Binder replacements against a Nonomuraea rubra dehydrogenase

The target was an NAD(P)-dependent dehydrogenase of the short-subunit alcohol dehydrogenase family from Nonomuraea rubra, possibly a single domain of it.

Target sequence: MDVRDPHSWQDLATKVRTTYGRLDLLVNNAGVSTRADLLSTTDDDWDRILRTNLWAPWAGIRTFIEDLTTSPRASVVNIGSIYGHLPPPPPPAPPSSVAYQVSKAGLHMLTRTAAVELAPRGIRVNAVLPGVFVTPLLQDLPAEQLRPRIERAPMARPGDPADVAAAVCYLASPQASFVTGVLLPVDGGYTAS

Starting minibinder: MARRRRRLTVIIVDSDGLDRGDREFREMIERQLIAIGEEALRQGLVDRAIIFFSDDREIELRR

Predicted starting complex, target first:
């Protein structure tokens, strides 16, 4: 599907209703970026990144609002970023572009607004903010370059996909029934200091 | 004791593959989405987890 296209969302909604019948958990994981400095981000990248990372999560909530309203335990979890909260390391090698950072900051505000407005429908809306994770590319770096990236977080280890999964599932679970509008870092303490 | 089976659908929408030159970022995101779906199934939060990708792939996870 193309998450930037309203027709794609409508087609997905039809498929979900006819094939699966119900929706209890929506996870929005929009995360396109480029590696660009502030002044090298293009207009096309700017528009594409905001449309994908910010507009699409809103479009998803709008598309599935009635399906979520009928769920006895409806939840939306948005995948944000620590870089929607704090600036990443400066050039020459920033981990993301300004459009990505702004899109994730906007997604964090969207999370809070949706949580407030959808609470009367019994829909909770929260976000998880992942920190630094080791990719295969980072594993190929010399140890003297890799260690400082890992040690940026006080826990001094990279995140694991399972760490994010555990947080998402807590927020989606009945144990989080009074939790809405939260932006939960999963970052080894990166944003705490 | 009898546990009532819950039929729940998770829709995880991924970013598209237009992030040229960062295939490893995309692969990390895909692993994260799979981990979320698998954990939701393991905890019994959902009976089915479906991941929809912007490149027209669809992955259904089942217990």
């Amino acid at each position: 599907m193309d998450v930037r296209d309203p027709h794609s969302w409508q087609d997905l909604a039809t498929k979900v209703r006819t094939t699966y019948g119900r929706l209890d958990l929506l996870v929005n994981n929009a995360g396109v970026s480029t590696r660009a400095d502030l002044l090298s981000t293009t207009d096309d990248d700017w528009d594409r990144i905001l449309r994908t990372n910010l507009w699409a999560p809103w479009a998803g909530i709008r598309t599935f609002i009635e399906d979520l309203t009928t769920s006895p335990r409806a939840s939306v979890v948005n995948i944000g970023s620590i870089y929607g909260h704090l600036p990443p390391p400066p050039p020459p090698a920033p981990p993301s572009s300004v459009a990505y950072q702004v899109s994730k900051a906007g997604l964090h505000m969207l999370t809070r607004t949706a949580a407030v407005e959808l609470a009367p429908r019994g829909i909770r809306v929260n976000a998880v903010l992942p920190g630094v994770f080791v990719t295969p590319l980072l594993q190929d770096l010399p140890a003297e370059q890799l260690r400082p990236r890992i040690e940026r977080a006080p826990m001094a280890r990279p995140g694991d996909p399972a760490d994010v999964a555990a947080a998402v599932c807590y927020l989606a679970s009945p144990q989080a029934s009074f939790v809405t509008g939260v932006l939960l870092p999963v970052d080894g303490g990166y944003t705490a200091s | 004791m009898a546990r009532r089976r819950r039929r729940l659908t998770v829709i995880i929408v991924d970013s598209d593959g237009l992030d040229r030159g960062d295939r490893e970022f995309r692969e990390m995101i895909e692993r994260q989405l799979i981990a979320i779906g698998e954990e939701a199934l393991r905890q019994g939060l959902v009976d089915r987890a479906i991941i929809f990708f912007s490149d027209d792939r669809e992955i259904e996870l089942r217990r």

All structures and binding effects here are model predictions, and experiments might show otherwise.

The first mutant combined I12Y, D16Q and E24F, and predicted affinity held level. Binder Tyr12 left the target's Val27 for Val3 and Trp9, Gln16 traded packing on target Val32 for a hydrogen bond to Arg4, and Phe24 lay against the target's Leu137, Leu138 and Leu141. The pose shifted, and binder Thr9 lost its hydrogen bonds to target Arg22 and Asp24, perhaps cancelling the gains. The starting design remained the incumbent.

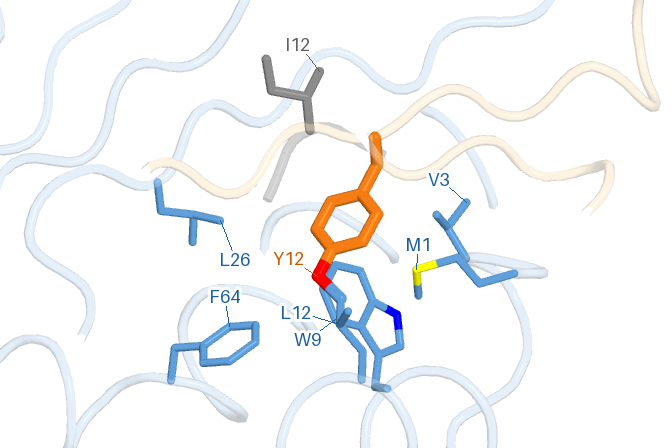
I12Y near target Val3 and Trp9, with the old binder overlaid on the new pose, the old side chain gray, the new one orange and target residues blue. These views use one predicted model apiece and draw its polar contacts as dashes; the description keeps to bonds found in a majority of the models.

With D19G, M28K and F52H, predicted affinity decreased. Binder position 19 had no steady contact before or after. Helix residue Met28 had packed on target Thr135, which lysine only grazed, while His52 still met target Leu12. Putting polar groups at two packing positions may have been the cost.

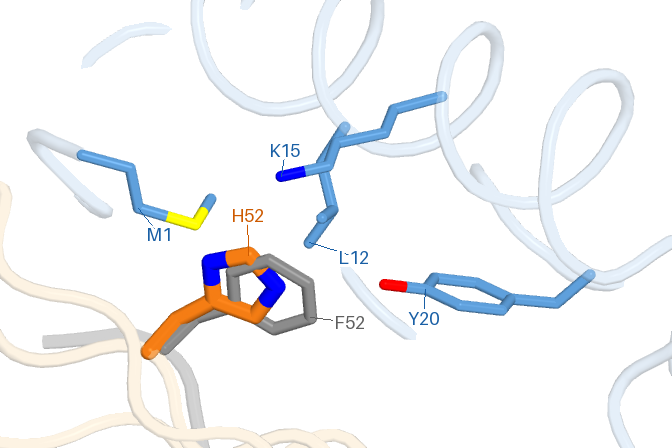
F52H beside target Leu12, Lys15 and Tyr20.

S15G, M28A and E58P together left predicted affinity about the same. Binder Gly15 gave up serine's packing on target Ala30, but Ala28 still reached Thr135. Pro58 lost glutamate's salt bridge to target Lys15 and hydrogen bond to Tyr20, suggesting that these polar links were dispensable.

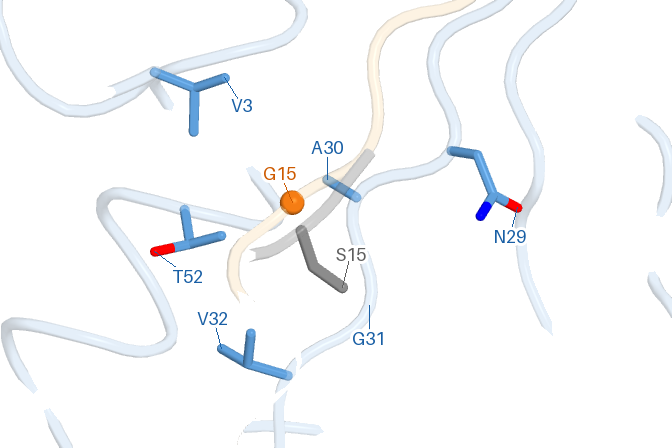
S15G near target Asn29, Ala30 and Val32.

The mutant carrying I36V, I50F and S54I was expected to hurt binding. In the binder's helix, the shorter Val36 kept target Ala165 and Val168 but no longer reached Val27. Phe50 stayed on target Tyr20, and position 54 still only brushed Met1. The pose moved and binder Thr9 again lost its bonds to Arg22 and Asp24, though no single replacement could be blamed.

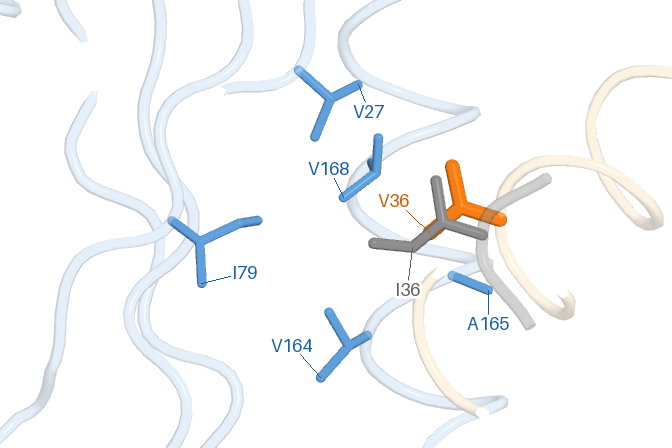
I36V facing target Val27, Ala165 and Val168.

Predicted affinity was essentially unchanged by D16F, D56S and E58A. Binder Phe16 packed on target Val32 as aspartate had, Ser56 lost a hydrogen bond to the backbone of target Met1, and Ala58 let go of Lys15 and Tyr20. Binder Glu60 took over the bond to Tyr20, possibly compensating. None of the replacements so far was kept.

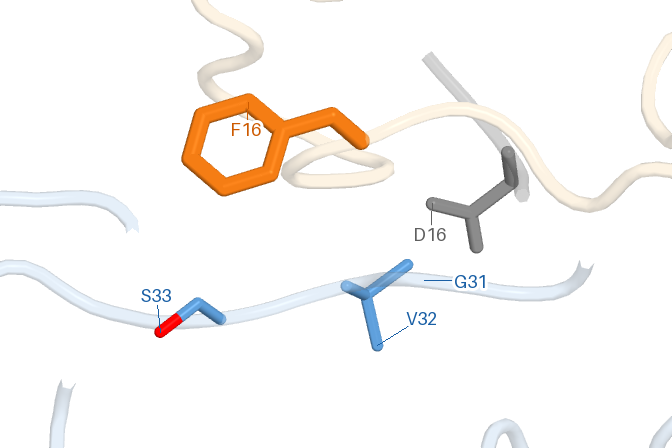
D16F by target Gly31, Val32 and Ser33, with the old binder overlaid.

L8V, E39R and I50L increased predicted affinity, and this mutant became the incumbent. Where Leu8 had packed on target Asp24, Val8 bonded to it backbone to backbone and packed on Tyr20 and Arg22. Binder Arg39 added target Ala166 to glutamate's contacts with Ala165 and Cys169, plausibly through its longer aliphatic stem. Leu50 stayed on target Tyr20. The credit could not be divided among the three.

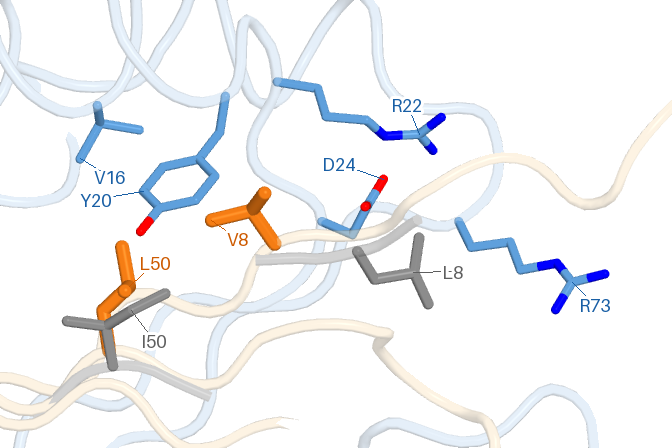
L8V and I50L with target Tyr20, Arg22 and Asp24.

R7K alone was neutral for predicted affinity and was not kept. The binder's lysine lost arginine's packing on target Asp24 and left a positive charge near Arg73, so that packing apparently mattered little.

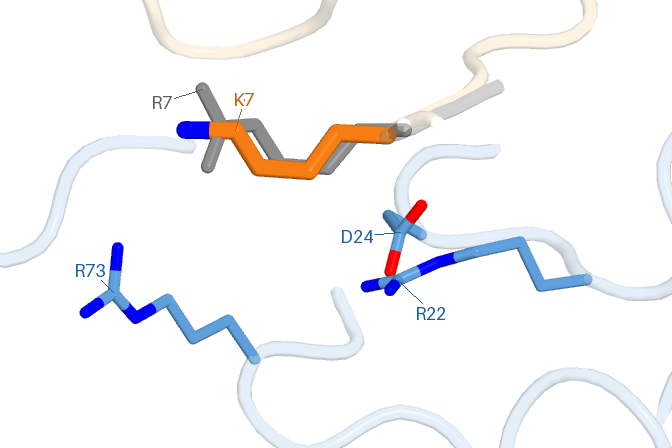
R7K near target Arg22, Asp24 and Arg73.

M1L, V10L and Q32M were expected to help, and all three were carried forward. Binder residue 1 had no steady contact in either form. In the first strand, Leu10 kept its backbone bonds to target Leu25 and Val27, while its side chain exchanged Leu23 for Leu12 and Phe64 and retained Leu26. Binder Met32 gave up glutamine's hydrogen bond to target Asn29 but stayed on Pro161 and Val164. Both replacements plausibly suited their nonpolar surroundings, and binder Arg7 also gained a salt bridge to target Asp24.

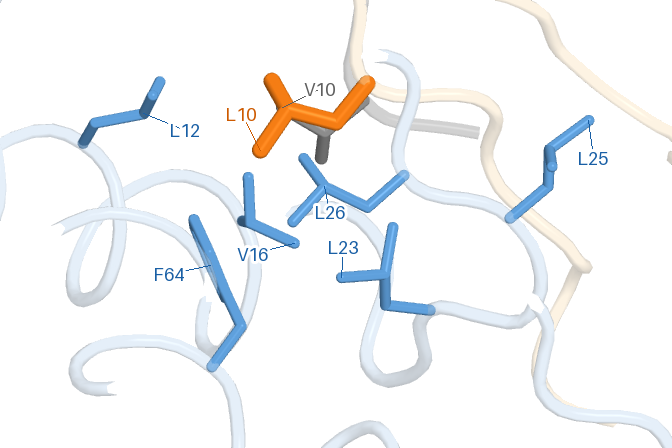
V10L among target Leu12, Leu26 and Phe64.

Predicted affinity increased again with V8R alone, giving a new incumbent. Valine had been lying against target Tyr20 and Leu23, whereas Arg8 packed on Asp24 and Arg73, despite sharing the latter's charge. Binder Thr9 regained its hydrogen bonds to the target's Arg22 and Asp24. The benefit may therefore have come from reseating the strand as much as from the arginine's own contacts.

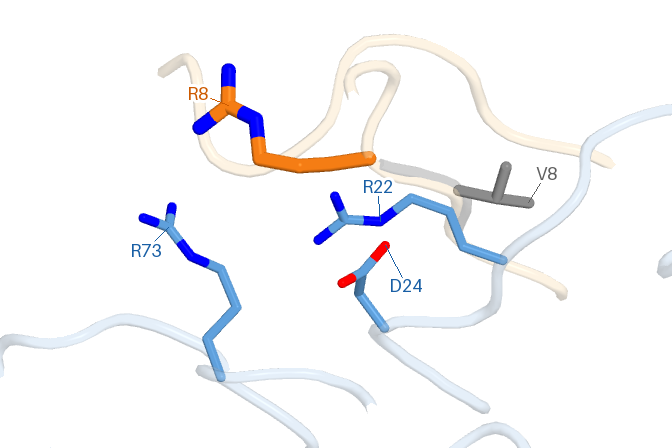
V8R with target Arg22, Asp24 and Arg73, with the old binder overlaid.

The combination of L10I, I36Y and F53L decreased predicted affinity sharply. Binder residue 10, by then resting on target Leu25, added Val27 as isoleucine, and Leu53 kept its backbone bond to Met1. Tyr36 reached beyond the target's Ala165 and Val168 to Val27, Ile79 and Val164 and hydrogen-bonded to Asn29. Meanwhile binder Ser15 lost its backbone bond to Asn29, and Met32 lost Val164. The bulky ring may have crowded its neighbours, but it was not tested alone. The incumbent stood.

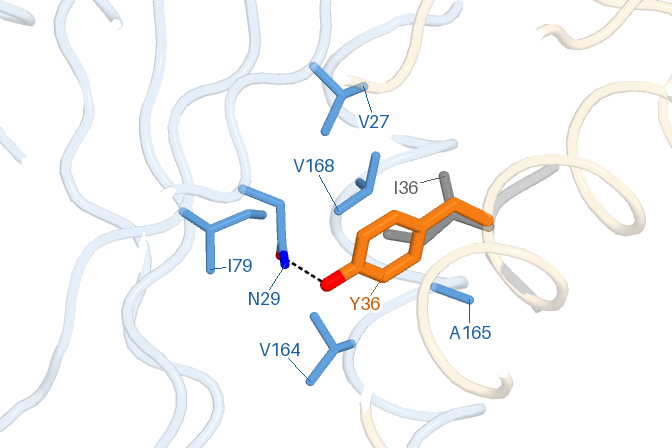
I36Y among target Val27, Asn29, Ile79, Val164 and Val168.

L45A, F52Y and S54A were expected to hurt and were dropped. Binder Leu45 had covered target Cys169 and Ser173, and alanine held neither. Tyr52 kept target Leu12 and added Met1, while Ala54 remained marginal. The lost leucine packing was a plausible cause, although the new hydroxyl at 52 could also have contributed.

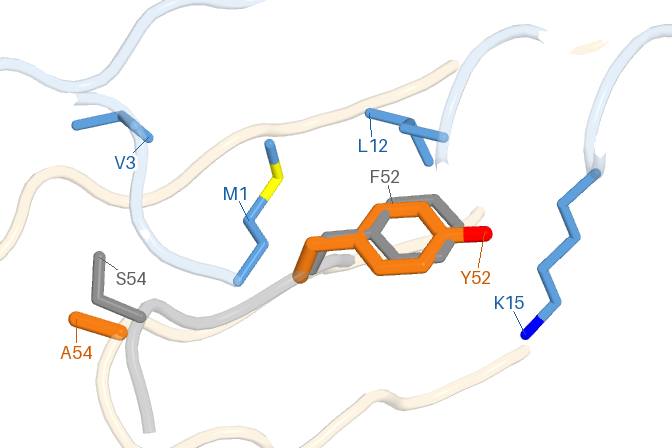
F52Y and S54A near target Met1, Val3 and Leu12.

For R6E, F25L and L33P, predicted affinity decreased, leaving the incumbent in place. Binder position 6 only grazed target Arg22 with either charge, and Leu25 lost phenylalanine's faint contact with Thr135. Pro33 largely gave up leucine's packing on target Asn29, and binder Met28 and Met32 both came off Pro161. Proline lacks a backbone amide hydrogen and may have distorted this helix.

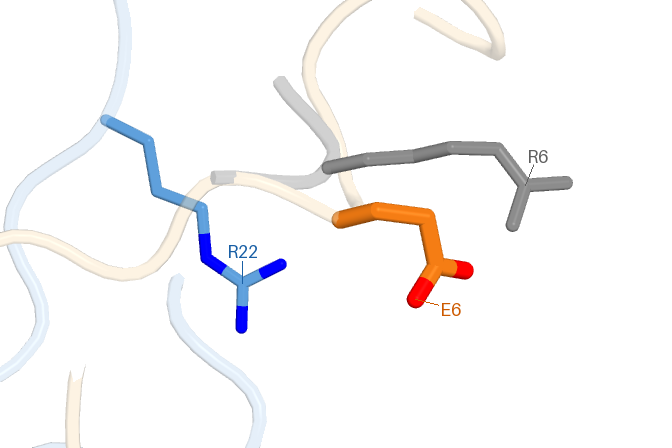
R6E beside target Arg22.

R3K made no appreciable difference to predicted affinity and was not adopted. Neither side chain at this position in the binder's first helix had a steady contact with the target.

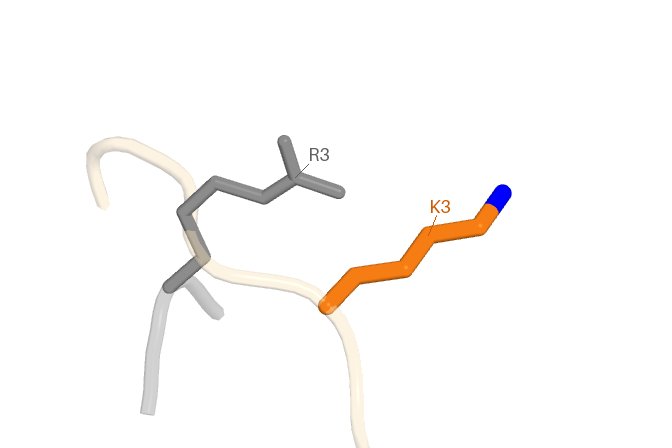
R3K with the old binder overlaid and no target residue close enough to draw.

The replacements R5E, V13Q and F53M lowered predicted affinity and were discarded. Binder residue 5 stayed peripheral. Gln13 kept the backbone bonds to target Val27 and Asn29 and exchanged Met1 for Val3, but set a polar amide against Trp9, where valine probably fitted better. Binder Met53 also lost the backbone bond to target Met1.

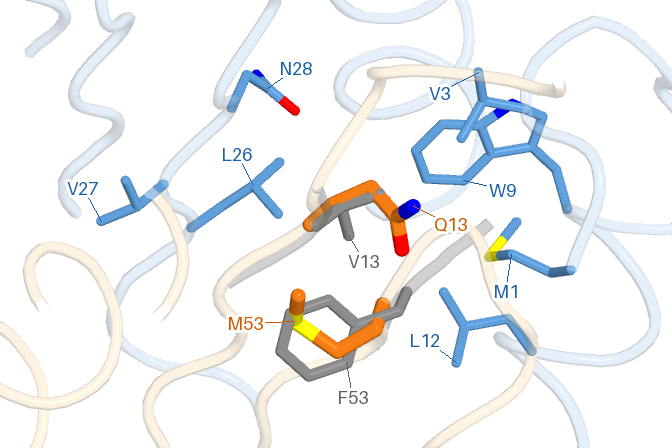
V13Q and F53M with target Met1, Val3, Trp9 and Val27.

D19L, F25L and L50I raised predicted affinity and were retained. Binder Asp19 had by then formed a salt bridge with target Arg48. Leucine abandoned it to pack on Ser33, Thr34, Arg35 and Pro95, and neighbouring binder Leu18 gained target Val32. Binder Leu25 now packed on target Thr135, and Ile50 restored the original residue on Tyr20. The new loop packing seemed the likeliest contributor, since F25L had also appeared in a poorer mutant and both residues at 50 met the same tyrosine.

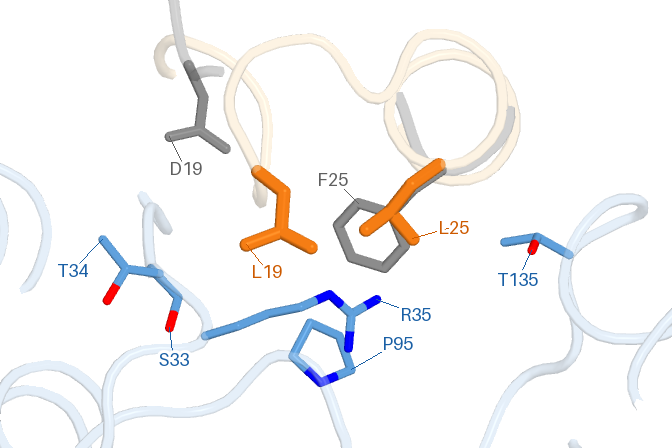
D19L and F25L with target Ser33, Thr34, Arg35, Pro95 and Thr135, with the old binder overlaid.

That mutant was the best overall, with a confidently modelled interface and a large increase in predicted affinity over the start. Its net replacements were M1L, L8R, V10L, D19L, F25L, Q32M and E39R.

Final sequence: LARRRRRRTLIIVDSDGLLRGDRELREMIERMLIAIGERALRQGLVDRAIIFFSDDREIELRR

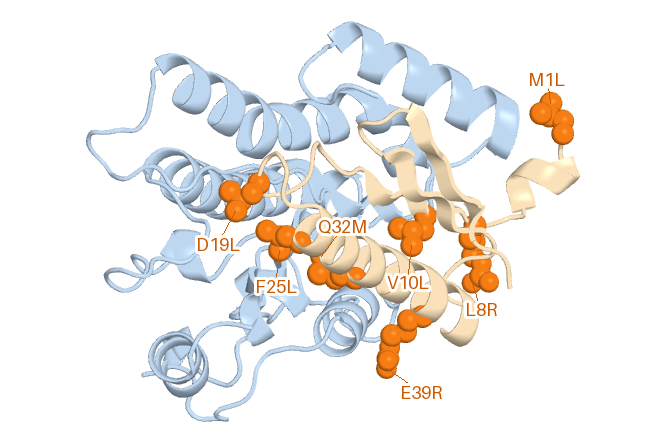
The final complex, with the target pale blue, the binder pale orange and the changed side chains as orange spheres.

The predictions favor a binder whose strand, from Thr9 to Val13, pairs with the target's backbone from Asp24 to Asn29. Its side chains should be mostly aliphatic, with Leu10 on target Leu25, Ile11 among Val16, Leu23, Leu26 and Phe64, and Val13 on Trp9. Arginine at binder position 8, next to target Asp24, was the only improvement isolated by a single replacement.

Around that strand, the favored design put binder Leu18 and Leu19 against the target's Val32 to Arg35 loop and Pro95, and Leu25 and Met28 on Thr135. Binder Met32, Ile36, Arg39 and Leu45 covered the target from Pro161 to Ser173 with nonpolar side chains or a long stem, while Ile50 and Phe52 met Tyr20 and Leu12. The side-chain bonds of binder Asp56 and Glu58 looked optional.

Although the evidence came from combined replacements, the predictions argue against proline at binder position 33, tyrosine or valine at 36, alanine at 45, lysine at 28, and more polar residues at 13 and 52. Extra contacts, or an intact salt bridge, were a poor guide to predicted affinity on their own.